# Designing a minibinder against kinesin light chain

The target is kinesin light chain from Fonsecaea, possibly a single domain of it.

Target sequence: MHLLLPRYDDREQSSIQRLIPLTDQAIALAQLGDHGAAEELYRRALRLSRNLLGHRHRATLTSMNNLATSLSKQGKLREGERLHREELELTVDLLGEHHPDTWTSMGNLAAVLVDREKYGEAKRVMGRVVEIKREELGEDDPSTLSSLEILEWLLENR

Starting binder sequence: MTIREQIEYYEEKEKELKQEVVEYRRKSIGKGKLTKEDIKLFFWASTSEIRGAINLLKLAEELEQ

Backbone model:
Amino acid sequence: MHLLLPRYDDREQSSIQRLIPLTDQAIALAQLGDHGAAEELYRRALRLSRNLLGHRHRATLTSMNNLATSLSKQGKLREGERLHREELELTVDLLGEHHPDTWTSMGNLAAVLVDREKYGEAKRVMGRVVEIKREELGEDDPSTLSSLEILEWLLENR
Amino acid sequence: MTIREQIEYYEEKEKELKQEVVEYRRKSIGKGKLTKEDIKLFFWASTSEIRGAINLLKLAEELEQ
Repeated sequence: MHLLLPRYDDREQSSIQRLIPLTDQAIALAQLGDHGAAEELYRRALRLSRNLLGHRHRATLTSMNNLATSLSKQGKLREGERLHREELELTVDLLGEHHPDTWTSMGNLAAVLVDREKYGEAKRVMGRVVEIKREELGEDDPSTLSSLEILEWLLENR
Repeated sequence: MTIREQIEYYEEKEKELKQEVVEYRRKSIGKGKLTKEDIKLFFWASTSEIRGAINLLKLAEELEQ
């Protein structure tokens, strides 16, 4: 133990520790079907993470994704889409397209695009996801195959 | 619960969700064309809020070291 060195990046740790109970409570509310109450907690989490950790911090991106998902489940699809796009742009900048978290963000955007019946763009997003997963995981990986099933559905009737 | 225990809790929930999706796919193969609701379930398994919670907890765990 080095008493002469700062032992604390306490602000980042403290900030993340404050986000955990908000996220846990929001998930519990969402599981009960109260997406409006979950949304309010995710907005608090986003505001907190943005203010304490910055717009590009991984915890802030998590809060954005959770809020966007909550909005989409309530049928607030325009705002959900906007937040998923912003979150995806930041995640690509931070991690690149070949990172699994980026594939999750792309999938989240594609899901809201399907709900909004924007099938042309959903096809483009899922096509890119399948392409990358083939490269990174292989043709026969269950994750690649699952994304391909979605893409084929989009291509068949859209 | 400790951070590690919270991670394990959410990982078990995620595993359960993925198993439900696999079983749903198995039943659906014999029933013909996938519906929009089937596709939303596949998205749900890949994009759940649970993954976000796990990522946040793992970040907190890293900072404790």

Every structure here, and every verdict on whether a change helps, hurts or preserves binding, comes from computation rather than measurement.

## Q6→K/F43→L

What happens with lysine in the binder's first helix and leucine in its second?

Prediction: The mutant is a better predicted binder than the starting design, and becomes the parent.

Binder Q6 only grazes target I20 and D24, whereas the positively charged K6 forms a salt bridge with D24. L43 keeps the phenylalanine's packing on target A110, A111, M126 and I150, and trades V114 for G107, while binder I39 picks up V114. The charge pairing and the rearranged hydrophobic contact could each contribute.

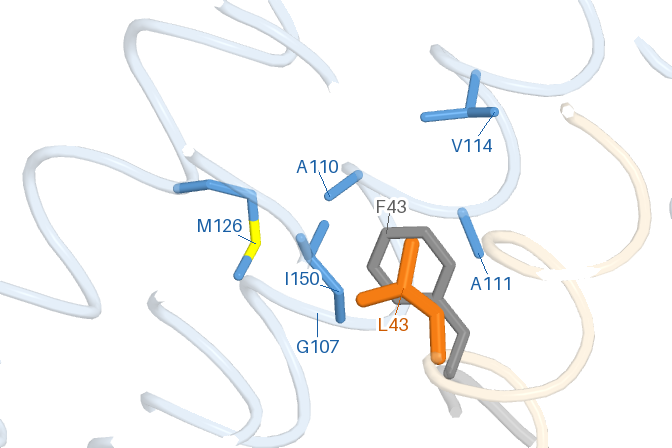
F43→L beside target G107, A110, A111, V114, M126 and I150, with the old side chain gray, the new one orange and target residues blue. Dashes in these pictures mark polar contacts in a single prediction; the discussion ignores those that don't recur across predictions.

## R25→N/F42→H

How does the binder respond to asparagine in helix 1 and histidine in helix 2?

Prediction: The change is computed to be unfavorable, so the parent stays.

Binder R25 packs against target E149 and forms a salt bridge with it, but the short, neutral N25 hardly reaches it. F42 rests on target I150, while the more polar H42 finds no lasting partner. New hydrogen bonds from binder S48 to target N65 and N108 apparently cannot compensate.

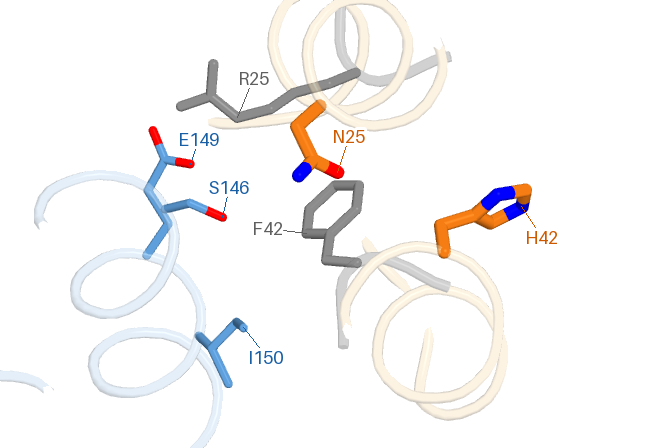
R25→N and F42→H near target S146, E149 and I150.

## L34→V/L63→D

What about valine in a binder loop and aspartate near the end of helix 3?

Prediction: This mutant is less likely to bind, by the model, and is set aside.

V34 retains the backbone hydrogen bond to target W153 and shifts its packing from target E149 to W153. D63 abandons the leucine's contacts with target E12 and Q13 for S14. A negative charge near E12 is a plausible liability, though the two replacements cannot be separated here.

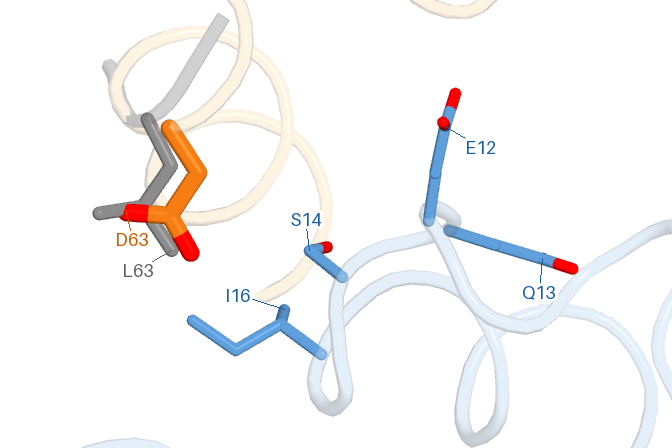
L63→D with target E12, Q13, S14 and I16.

## I3→V/L34→P

Does it matter if binder position 3 shrinks and loop position 34 becomes proline?

Prediction: Computed binding is about the same, and the parent is kept.

Binder residue 3 only brushes target Q17 in either form. P34, like V34, keeps the backbone hydrogen bond to target W153 and packs on it instead of E149. Binder K33 gains a salt bridge to target E156, while R25 loses packing on E149. This tolerance at 34 points tentatively to D63 as the previous mutant's problem.

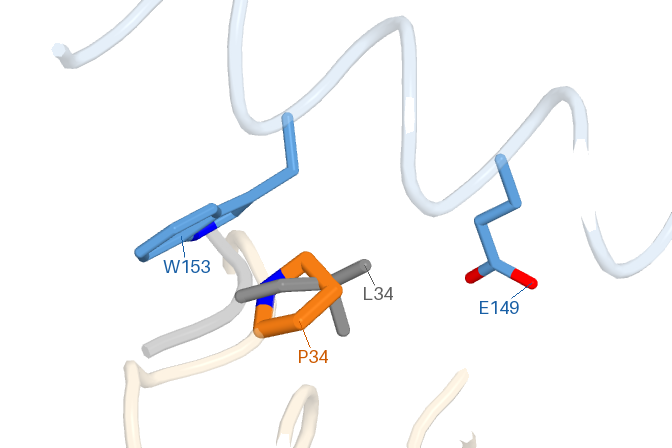
L34→P beside target E149 and W153.

## T47→K/L59→V

How do lysine and valine fare in the binder's third helix?

Prediction: They make a poorer predicted binder, and neither is retained.

Binder T47 has no persistent target contact in the parent, while K47 reaches target N108 and A111. V59 still packs on target I16, as the leucine does. The contacts alone do not explain the decline, though lysine may be paying to sit against uncharged residues.

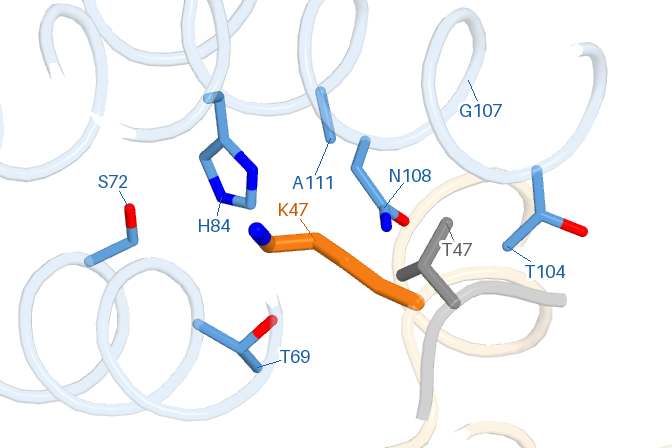
T47→K among target T69, T104, G107, N108 and A111.

## W44→D/A60→L

What follows from aspartate in the loop before binder helix 3 and leucine within that helix?

Prediction: The pair is computed to be favorable, and this mutant becomes the parent.

Binder W44 packs against target K73, whereas D44 complements its charge in a salt bridge. A60 is too small to do more than skim the target, but L60 packs on Q13, I16 and Q17.

Binder A45 also gains packing on target T69, and S48 hydrogen-bonds to N65 and N108. Binder L34 lets go of target E149, and L56 of I16 and L19. Charge matching and fuller packing are both plausible sources of the gain.

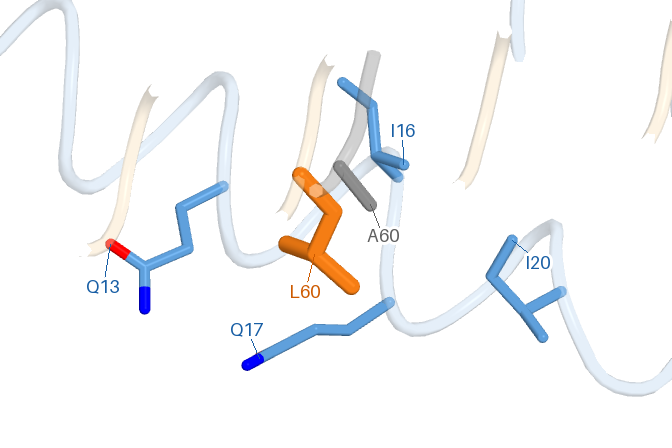
A60→L against target Q13, I16, Q17 and I20.

## K13→L/F42→I

What do aliphatic side chains do at binder positions 13 and 42?

Prediction: The mutant is about as likely to bind, by the model, so the parent stands.

Binder residue 13 stays at the fringe, scarcely meeting target Q31. I42 preserves the packing on target I150, suggesting that this contact does not need an aromatic ring. Binder R25 loses packing on target S146 and K36 loses its hold on D115, with little net effect.

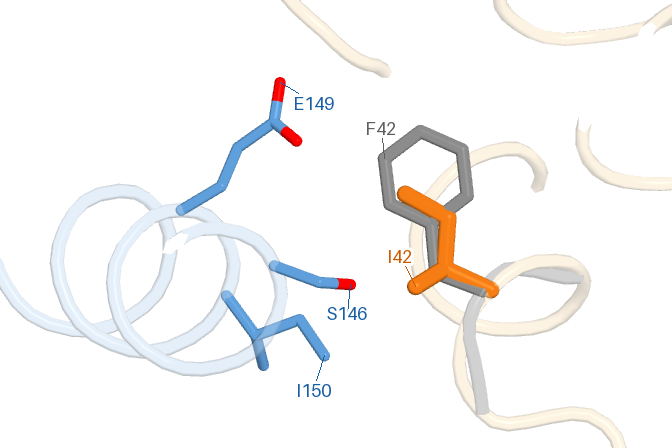
F42→I near target S146, E149 and I150.

## G30→K/L34→P

What if both replacements fall in the loop between the binder's first two helices?

Prediction: The change is computed to be roughly neutral and is not carried forward.

Neither glycine nor lysine at binder position 30 engages the target consistently. P34 again keeps the backbone hydrogen bond to target W153 and adds packing there, and the salt bridge from binder K33 to target E156 returns. Binder R25 and E49, meanwhile, lose packing on target S146 and T69, respectively.

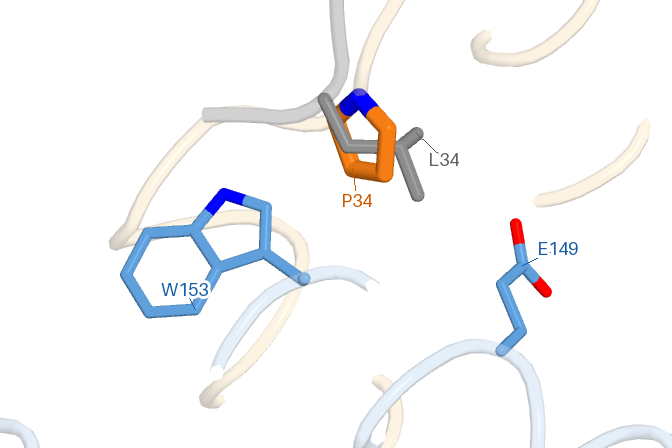
L34→P with target E149 and W153.

## L34→P/N55→T

How does that proline do alongside threonine in binder helix 3?

Prediction: Predicted binding holds level, leaving the parent in place.

Binder N55 hydrogen-bonds to target D101, while T55 merely brushes target R58 and T62. P34 behaves as before at target W153, and packing shifts elsewhere along binder helices 2 and 3. The bond to D101 seems dispensable, unless the new contacts mask its loss.

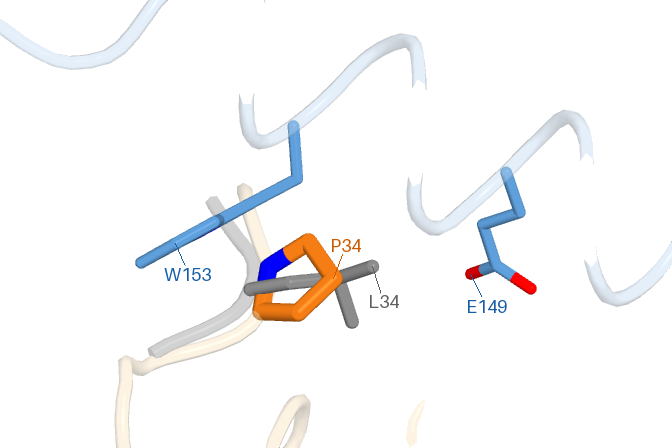
L34→P next to target E149 and W153.

## I39→V/E64→Q

What comes of trimming binder position 39 and removing the charge at 64?

Prediction: This is a comparable predicted binder, and the parent continues.

V39 packs on target I150 and W153 just as isoleucine does, and Q64 keeps the contact with target Q13. The salt bridge from binder D44 to target K73 disappears without a clear penalty, a reason not to credit that bridge alone for the earlier gain.

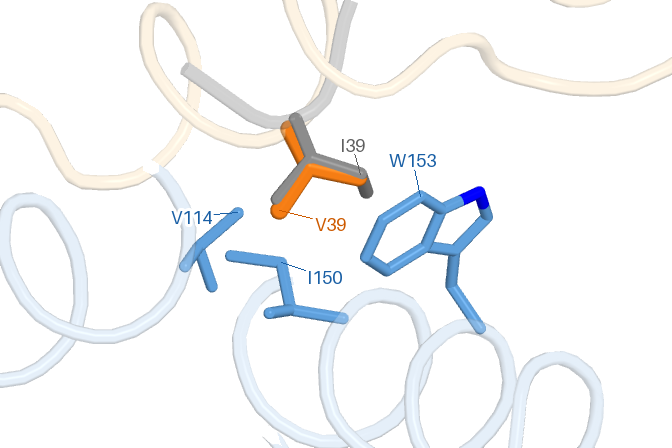
I39→V with target V114, I150 and W153.

## K15→E/F42→I

What is the effect of reversing a charge in binder helix 1, with isoleucine at 42?

Prediction: The model finds binding about equally likely, so neither replacement is adopted.

Binder position 15 makes no sustained target contact with either charge. I42 once more packs on target I150, and binder L34 regains target E149. Isoleucine again looks like an adequate substitute for phenylalanine.

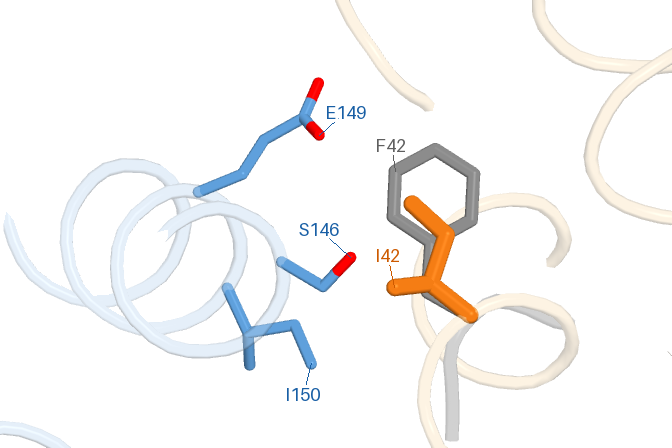
F42→I beside target S146, E149 and I150.

## F42→M/E64→Q

How does methionine at binder position 42 perform with glutamine at 64?

Prediction: Computed binding changes little, and the parent remains.

The flexible, hydrophobic M42 keeps target I150 and also reaches E149, while Q64 still packs on target Q13. Binder K36 loses its packing and hydrogen bond at target D115. Position 42 appears to accept hydrophobic side chains of several shapes.

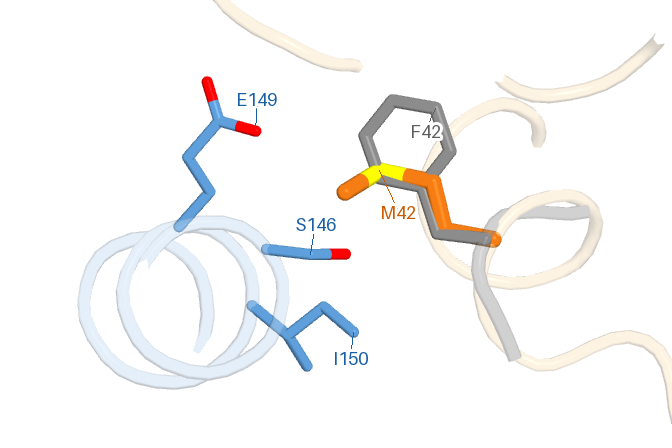
F42→M near target S146, E149 and I150.

## K36→R/L59→S

What happens with arginine in binder helix 2 and serine in helix 3?

Prediction: The pair is computed to be about neutral, so the parent is retained.

Like lysine, R36 forms a salt bridge with target E117, hydrogen-bonds to the D115 backbone and packs on W153, though it gives up packing on V114 and D115. S59 nearly loses touch with target I16. That tolerance hints that K47, more than V59, was the burden in T47→K/L59→V, although the parent has since changed.

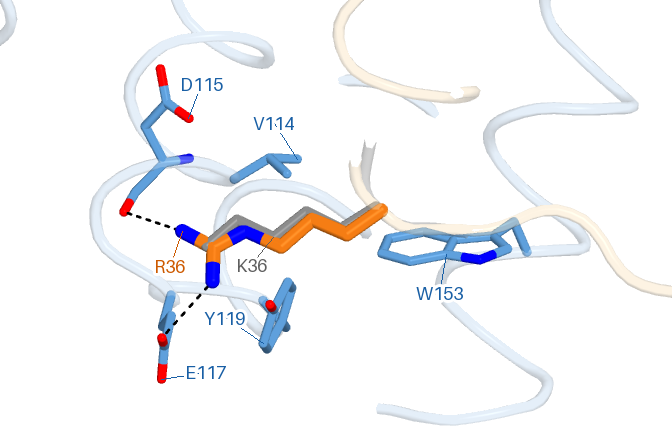
K36→R among target V114, D115, E117 and W153.

## K36→G/G52→T

What if the binder gains a glycine at 36 and loses one at 52?

Prediction: The result is a poorer predicted binder and goes no further.

G36 forfeits the salt bridge to target E117 and the hydrogen bond to D115, and only skims V114 and W153. T52 improves on glycine's faint contact, packing on target T62 and hydrogen-bonding to N66, but binder L56 loses T62. Removing the lysine is the likelier cost, and glycine may also loosen helix 2.

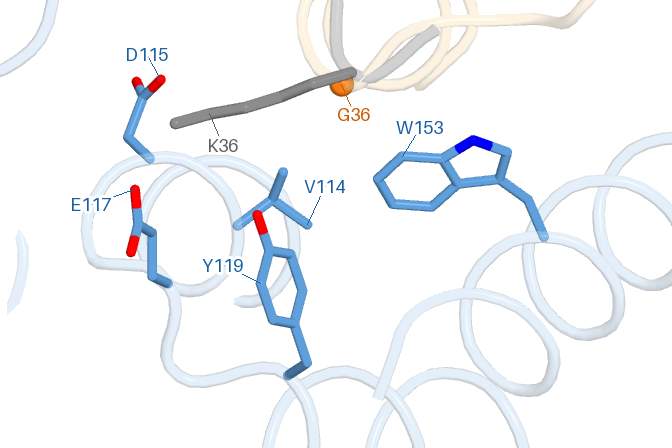
K36→G with target V114, D115, E117 and W153.

## L59→M/E64→K

How do methionine and lysine suit the far end of binder helix 3?

Prediction: By the model, the mutant is about as likely to bind as the parent, which stays.

M59 keeps target I16 and extends to R58 and A59. K64 packs on target Q13 despite the reversed charge. Both positions seem permissive, and the extra contacts bring no evident benefit.

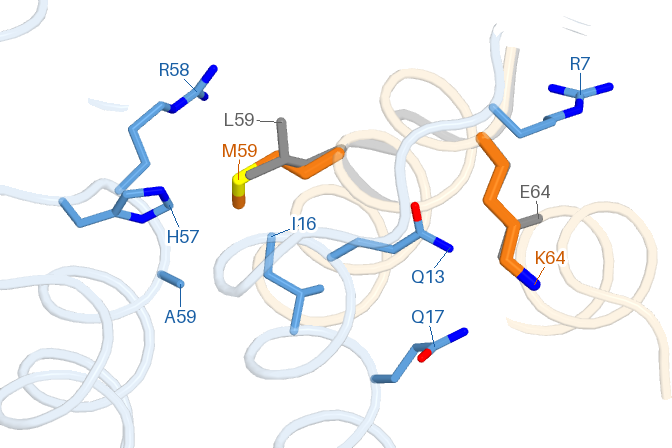
L59→M and E64→K near target Q13, I16, R58 and A59.

## F42→P/L56→F

What do proline in binder helix 2 and phenylalanine in helix 3 bring?

Prediction: The change is computed to be strongly unfavorable, and the parent is kept.

P42 still touches target I150, but proline lacks a backbone amide hydrogen and may distort the helix. F56 keeps the leucine's contacts with target A59 and T62 and exchanges I20 for L19 and T23, so its ring may fit awkwardly. Binder R25 and K36 lose contacts too, but the same losses accompany the neutral K13→L/F42→I. Strain from either replacement could explain a drop that the contacts do not.

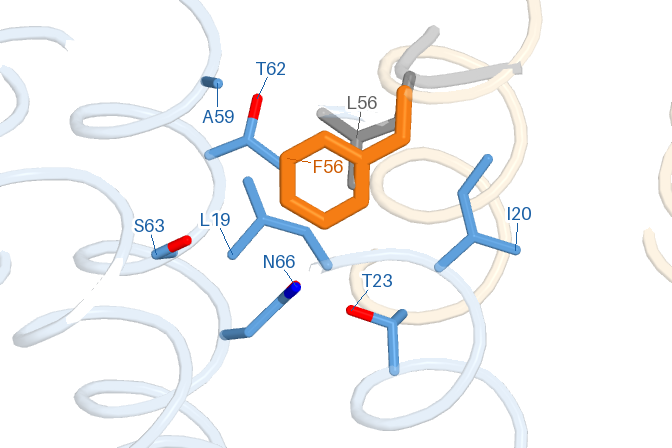
L56→F among target L19, I20, T23, A59 and T62.

## I39→M/L63→F

How does the binder take methionine at 39 and phenylalanine at 63?

Prediction: This mutant is less likely to bind, by the model, and is not adopted.

M39 retains target I150 and W153, and F63 retains target E12 and Q13. Binder R25 slips off target S146 and K36 off D115, losses tolerated before. Side-chain shape may matter here, but the contacts offer no clear cause.

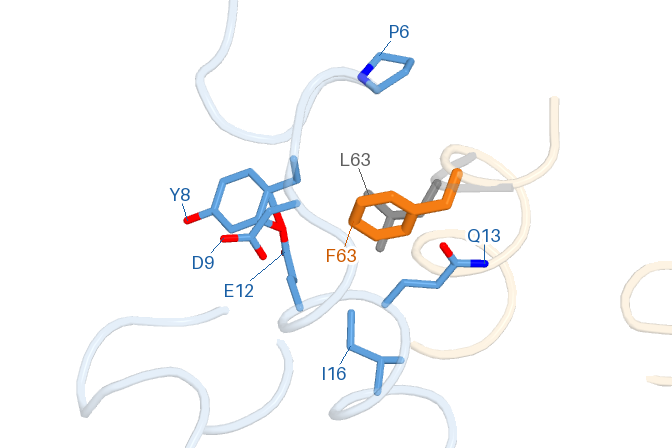
L63→F beside target E12, Q13 and I16.

## The final design

The best design overall carries Q6→K/F43→L/W44→D/A60→L. It is a far better predicted binder than the start, with a confidently modelled interface.

Final binder sequence: MTIREKIEYYEEKEKELKQEVVEYRRKSIGKGKLTKEDIKLFLDASTSEIRGAINLLKLLEELEQ

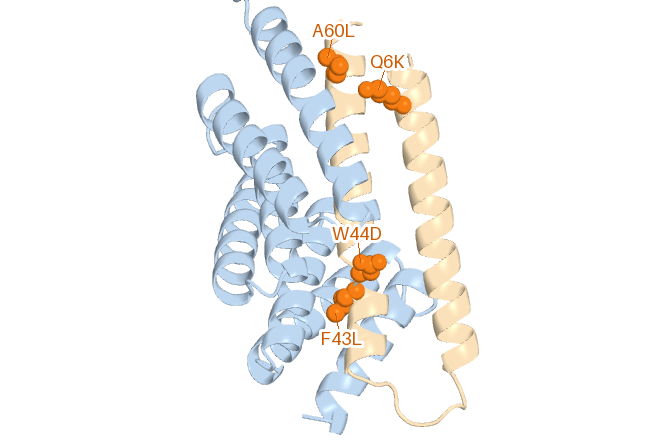
The final complex, with the target pale blue, the binder pale orange and side chains that differ from the start as orange spheres.

## What this target wants

The predictions favor complementary charges. Binder K6, R25, K36 and K40 pair with target D24, E149, E117 and D115, respectively, and binder D44 meets target K73. Arginine also serves at 36. Binder Y10, S48 and E49, never varied, hydrogen-bond to target D24, N65/N108 and Y42, respectively.

They also favor hydrophobic packing in two areas. Around target A110, A111, I150 and W153, the binder uses isoleucine or valine at 39, phenylalanine, isoleucine or methionine at 42, and leucine at 43. Along target E12 to I20, it uses leucines at 56, 57, 60 and 63. Binder positions 3, 13, 15, 30, 34, 59 and 64 appear more forgiving.

Since replacements came in pairs, the cautions are inferences. The predictions argue against removing the positive charge at binder 25 or 36, and against histidine or proline at 42, lysine at 47, phenylalanine at 56, methionine at 39, and aspartate or phenylalanine at 63.